User: The target is a histidine kinase from Actinomycetes, possibly just one domain of it.

Target sequence: MSYDLPRPAGRLLLTPEDKEAPARVRRLRRLGLGEHPEPALDAFADHLARHTGAPYAMVNFIDEHRQFFAGLRVPDVRPLTTTEEAKPEIGRCMERDHGFCPHVVVRRKALVLEDVRDYPRFAGNPVVDEFGIRSYLGAPLLDTTGMVLGTVCVADIEPRAWGKAGLEAIKSTAADLVARLERRETDWFPL

Starting nanobody, numbered sequentially along the chain: QVQLVESGGGLVQAGGSLTLSCVASGRTFFLYAMGWFRQAPGKEREFVAAISPSDGRTNYADSVKGRFTISRDDAKNTVYLQMNSLKPEETAVYYCAAELYFELSSRPGEYDYWGQGTQVTVSS

Model: All structures and binding effects here come from computed models of the complex, not from measurements.

User: What does P53Y/E110Y do?

Model: The predicted effect is negative. In the starting design, the binder's Pro53 in CDR2 rests against target His47, and its Glu110 in CDR3 forms a salt bridge with target Arg180. Tyrosine adds bulk at the first site and removes the charge at the second. Either could matter, and the mutant has no reliable pose to tell them apart.

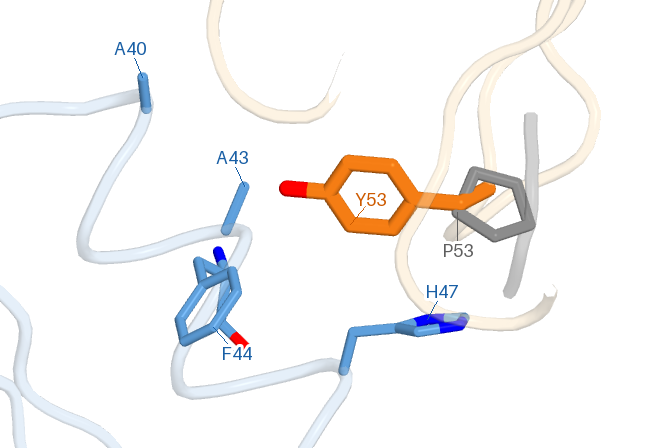
P53Y near target Ala40, Ala43, Phe44 and His47, with the old side chain gray, the new one orange and target residues blue. The close-ups each come from a single predicted structure, whose polar contacts are dashed; the discussion ignores those that don't recur across predictions.

User: And T28S, in CDR1?

Model: Predicted binding is weaker than for the starting design. The binder's Thr28 lies against target Ser172 and Asp176 and hydrogen-bonds to the aspartate. Serine keeps the hydroxyl but lacks the methyl, which may cost some packing in this setting, though its placement is uncertain.

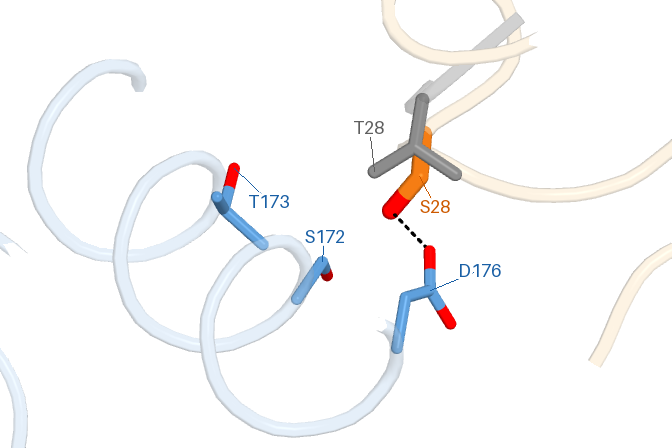
T28S near target Ser172, Thr173 and Asp176.

User: How does L31F/P53Y fare?

Model: It is computed to be strongly unfavorable, with no dependable pose. The binder's Leu31 fits against target Phe44 and Thr173. Rigid aromatic rings here and at position 53 may crowd the target's helices.

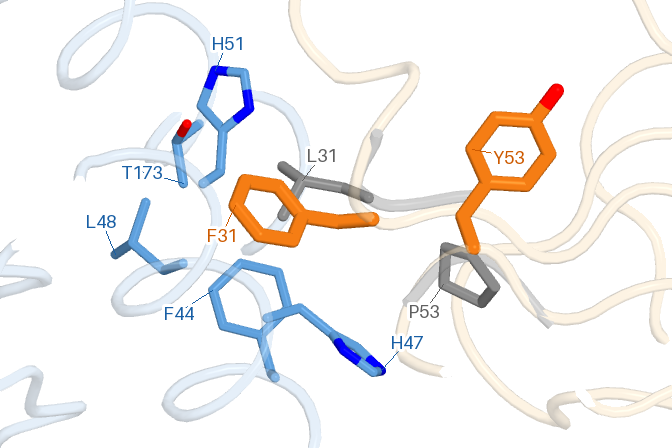
L31F/P53Y laid onto the earlier design's pose, near target Phe44, His47, Leu48, His51 and Thr173.

User: What about Y32L/L100Y/F102Y?

Model: This mutant is predicted to be highly deleterious. The binder's Tyr32 hydrogen-bonds to target Asp176, which a leucine side chain cannot do. In CDR3, Leu100 contacts target Phe44, Asp176, Leu177 and Arg180, while Phe102 covers target Ala40, Leu41, Phe44 and Arg180. Tyrosines would push hydroxyls into that partly nonpolar patch, but no trustworthy pose shows which change matters.

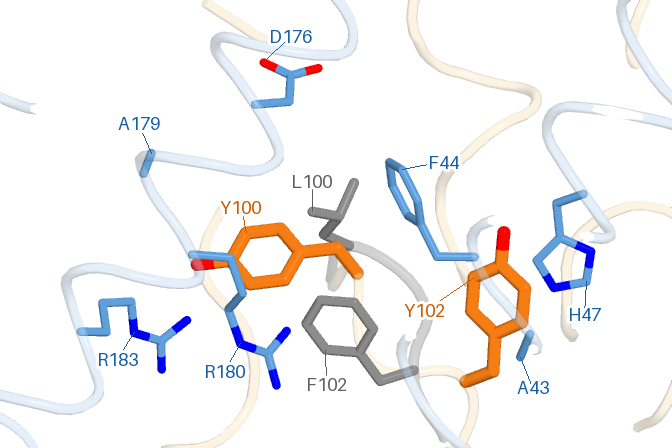
L100Y and F102Y laid onto the earlier design's pose, near target Phe44, His47, Asp176 and Arg180.

User: And L100R by itself?

Model: Predicted binding is much weaker. Arginine could in principle pair with target Asp176, but no convincing complex emerges. A long, positive side chain probably sits poorly where leucine meets target Phe44 and Leu177, right beside the like-charged Arg180.

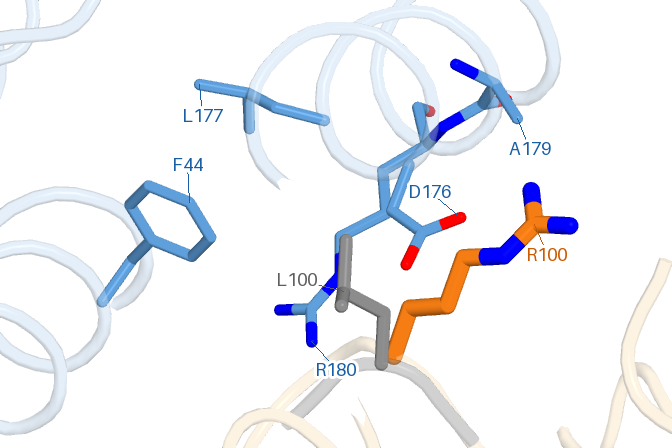
L100R near target Phe44, Asp176, Leu177 and Arg180.

User: What happens with F30L/L31F?

Model: The predicted effect is strongly negative. The binder's Phe30 leans on target Leu48 and His51, and its Leu31 on target Phe44 and Thr173. The swap preserves overall hydrophobicity, so shape is the likelier problem, although the mutant's pose is unresolved.

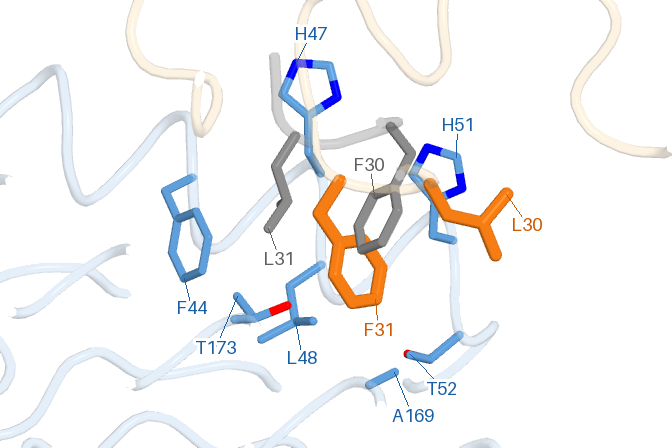
F30L/L31F near target Phe44, His47, Leu48, His51 and Thr173.

User: How about E99Q/L100A/E110R, all in CDR3?

Model: The combination is computed to be very unfavorable and lacks a reliable pose. The binder's Glu99 has no stable target contact to lose. However, alanine removes most of Leu100's packing surface, and arginine at 110 replaces a salt bridge to target Arg180 with possible repulsion.

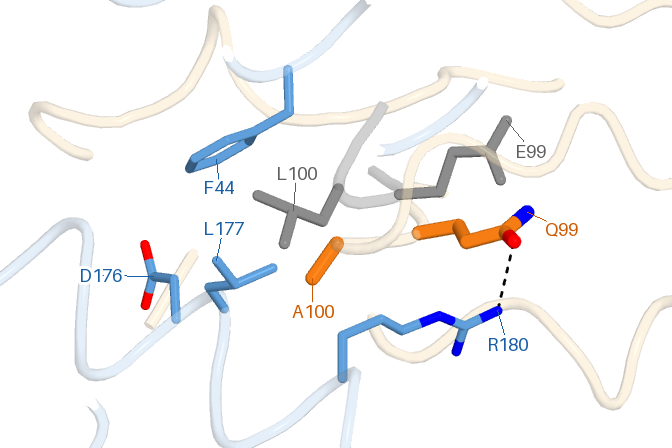
L100A and E99Q near target Phe44, Asp176, Leu177 and Arg180.

User: What does T28N/F30T/G109E give?

Model: Weaker predicted binding, so the starting design remains the running best. Asparagine alters the group that bonds to target Asp176, and threonine removes the ring against target Leu48 and His51. The binder's Gly109 hydrogen-bonds through its backbone to target Arg183, and glutamate might restrict that conformation. Without a credible pose, these remain possibilities.

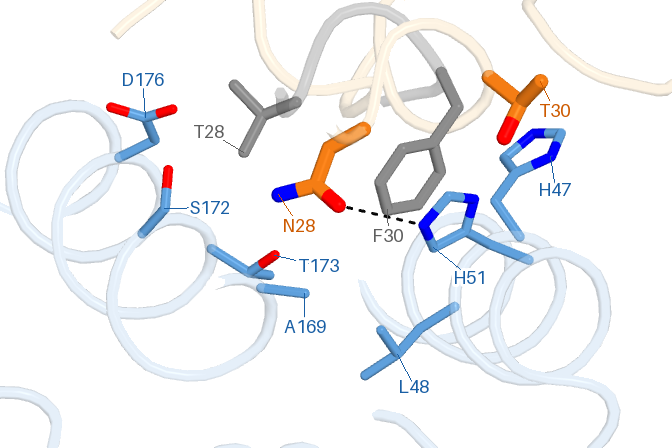
T28N and F30T near target Leu48, His51, Ser172 and Asp176.

User: And T28S/Y101L/F102G?

Model: This is predicted to be beneficial, and all three mutations enter the running best. Ser28 retains the hydrogen bond to target Asp176 and packs against target Thr173. Tyr101 touches target His47, whereas Leu101 also reaches Ala43 and Phe44 of the target. Gly102 gives up the phenylalanine's contacts.

Elsewhere, the binder's Phe30 gains target Thr173, its Leu31 gains target His47, and its Leu100 leaves target Phe44. Glycine may let CDR3 settle differently. Since T28S alone is computed to be unfavorable, the gain probably involves the CDR3 pair.

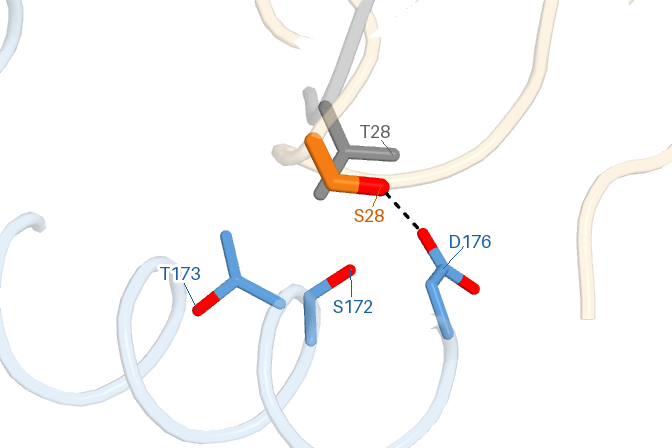
T28S near target Ser172, Thr173 and Asp176.

User: What about R27K/S54G/L101Y on that design?

Model: Predicted binding is far weaker, and the pose is uncertain. The binder's Arg27 lies along target Glu168 and Ala169, with a backbone hydrogen bond to target Ser172; lysine keeps the charge but changes the shape. Glycine removes the hydroxyl of Ser54, a residue that bonds to target His47. Tyrosine replaces Leu101 against target Ala43, Phe44 and His47. No single mutation can be blamed.

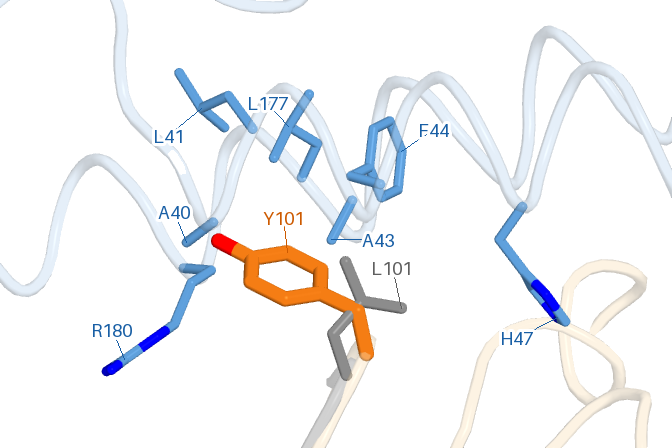
L101Y near target Ala40, Leu41, Phe44, His47 and Arg180.

User: How does L100P do?

Model: It is predicted to be severely deleterious. In the running best, Leu100 packs against target Arg180 and hydrogen-bonds to it through the backbone. Proline constrains that backbone and may distort CDR3, which would fit the absence of a well-defined complex.

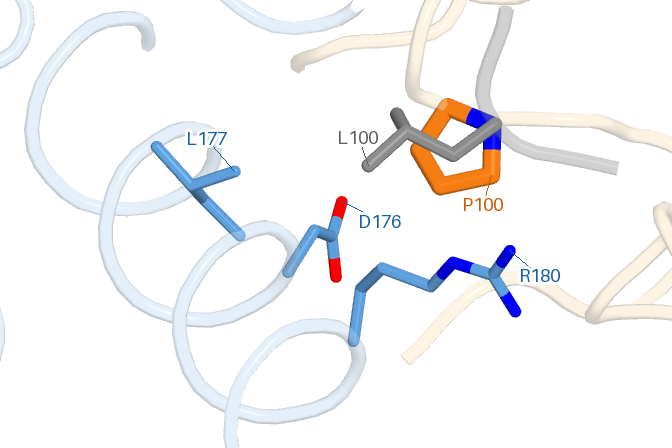
L100P near target Asp176, Leu177 and Arg180.

User: And G26S/Y32I?

Model: The predicted effect is negative and large, with no settled pose. The binder's Gly26 only grazes target Ser172, though its flexibility could matter to CDR1. Isoleucine, like leucine earlier, replaces Tyr32 with a purely nonpolar side chain, plausibly a poor neighbor for target Asp176.

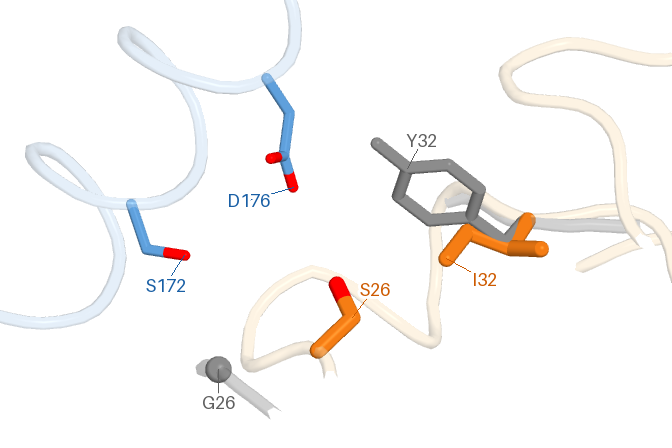
G26S/Y32I near target Ser172 and Asp176.

User: What comes of Y32H/L100T?

Model: The pair is computed to be favorable and joins the running best. His32 only brushes target Asp176, losing the tyrosine's hydrogen bond, so that bond is not essential. Thr100 packs against target Asp176 and Arg180, without the leucine's backbone bond. A compact, polar side chain may suit these charged neighbors.

The binder's Phe30 trades target Leu48 for Ala169, its Leu31 picks up target Leu48, and its Ser54 reaches target Arg50. Meanwhile its Arg27 loses target Ala169, and its Ser28 loses target Thr173. Neither mutation can take the credit alone.

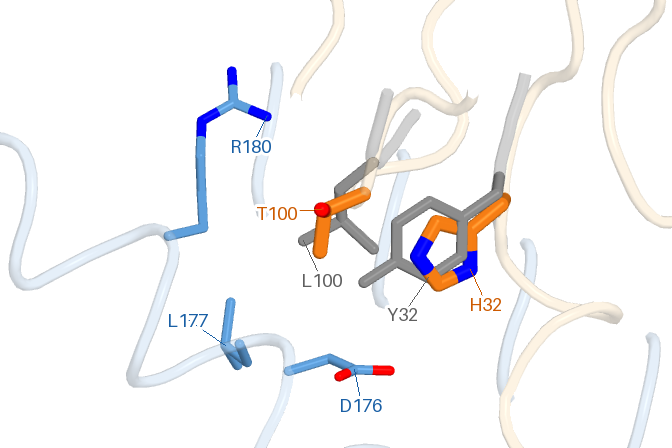
Y32H/L100T near target Asp176, Leu177 and Arg180.

User: What about L31G/E103M?

Model: Predicted binding becomes much weaker, with no trustworthy pose. The binder's Leu31 now nestles among target Phe44, His47, Leu48 and Thr173, and glycine would leave that space empty. Methionine also replaces Glu103 against target Ala40, so the cavity is a likely cause but not an isolated one.

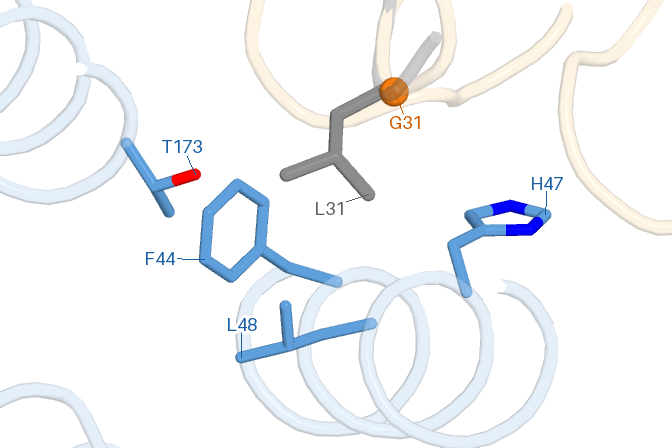
L31G laid onto the earlier design's pose, near target Phe44, His47, Leu48 and Thr173.

User: And L31M/S106T?

Model: The predicted effect is positive, and both mutations carry forward. Met31 keeps target Phe44, His47 and Leu48, though not Thr173. Binder position 106 has no lasting target contact before or after. The binder's His32 gains a hydrogen bond to target Asp176, while its Thr100 loses target Arg180. Flexible methionine may fit where phenylalanine is too rigid and glycine too small, but an indirect effect of S106T cannot be excluded.

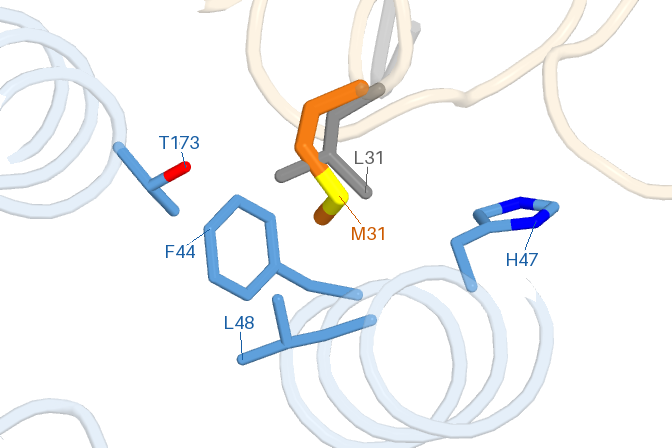
L31M near target Phe44, His47, Leu48 and Thr173.

User: How does P53L/Y113N fare?

Model: It is computed to be strongly unfavorable. The binder's Pro53 packs on target His47 and hydrogen-bonds to it through the backbone, an arrangement leucine may disturb. Its Tyr113 only skims target Asp176 and Ala179, but could support CDR3. The mutant's pose is too uncertain to separate these effects.

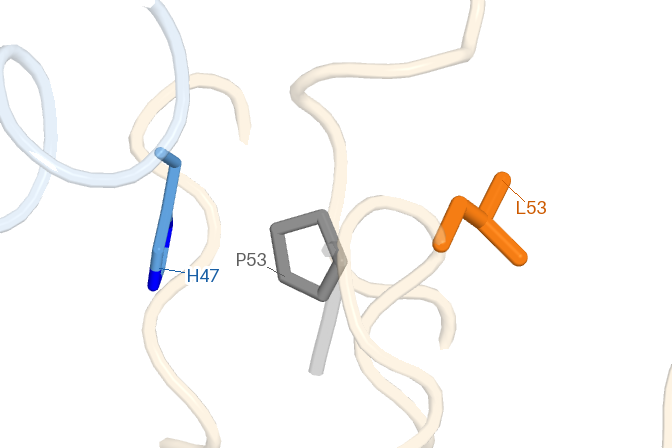
P53L near target His47.

User: What does L101Y do by itself?

Model: Predicted binding is stronger, and this becomes the running best. Leu101 at this stage contacts target Phe44 and Arg180. Tyr101 spreads across target Ala40, Leu41, Leu177 and Arg180, and makes a backbone-to-backbone hydrogen bond with target Phe44. The binder's Thr100 regains target Arg180 and its Glu103 gains target Ala43, although its Ser28 loses the bond to target Asp176.

The ring covers much of the patch that Phe102 occupies in the starting design, so Gly102 may be making room for it. The earlier predicted loss with L101Y could reflect its companion mutations or the different background.

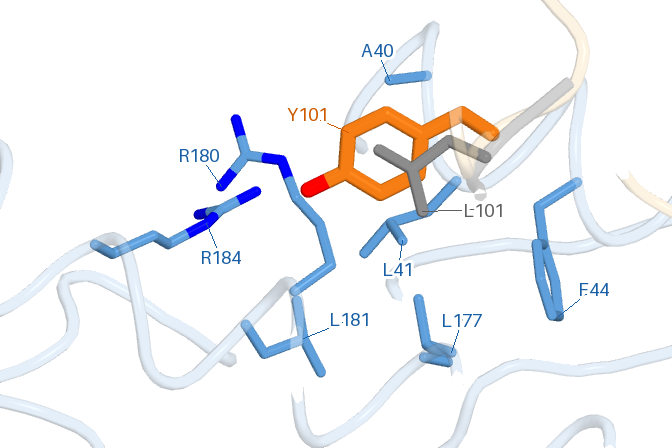
L101Y near target Ala40, Leu41, Phe44, Leu177 and Arg180.

User: And P53I?

Model: It is predicted to be highly deleterious, with no dependable pose. This mutation alone removes the proline against target His47. Together with the tyrosine and leucine mutants, it suggests that proline's compact ring and fixed backbone suit this spot better than a larger side chain.

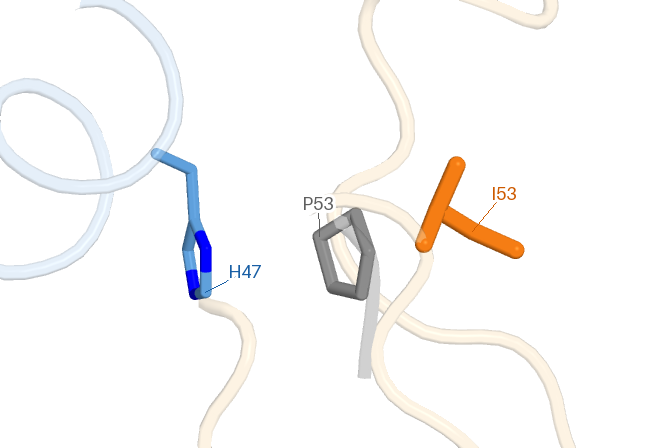
P53I laid onto the earlier design's pose, near target His47.

User: Which design is best overall, and what does this target want?

Model: The best carries T28S/L31M/Y32H/L100T/F102G/S106T, with Tyr101 restored. Its predicted binding is far stronger than the starting design's, and its interface is modelled with confidence.

Final sequence: QVQLVESGGGLVQAGGSLTLSCVASGRSFFMHAMGWFRQAPGKEREFVAAISPSDGRTNYADSVKGRFTISRDDAKNTVYLQMNSLKPEETAVYYCAAETYGELSTRPGEYDYWGQGTQVTVSS

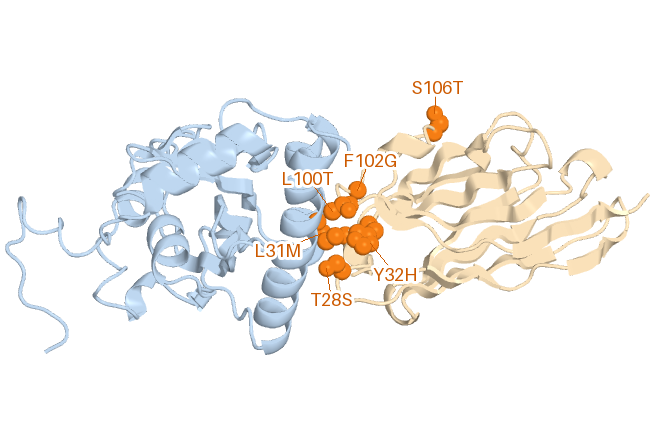
The final complex, with the target pale blue, the binder pale orange and side chains that differ from the start as orange spheres.

The predictions favor nonpolar packing on the target's helices. On the binder, that means a flexible hydrophobic residue like Met31 against target Phe44, His47, Leu48 and Thr173, with Phe30 beside target His51 and Ala169. It also means aromatic Tyr101 over target Ala40, Leu41, Leu177 and Arg180, next to a small Gly102. Target His47 is held by the binder's Pro53, Ser54 and Gly102 backbone.

The target's charged residues favor polar partners. The binder's His32 and Tyr113 hydrogen-bond to target Asp176, its compact Thr100 fits against target Asp176 and Arg180, and its Asp112 forms salt bridges with target Arg180 and Arg183.

The clearest things to avoid, by these predictions, are arginine or proline at binder position 100 and isoleucine in place of Pro53. Other large residues at 53, phenylalanine or glycine at 31, and aliphatic residues at 32 also look unfavorable, though they appear only alongside other mutations.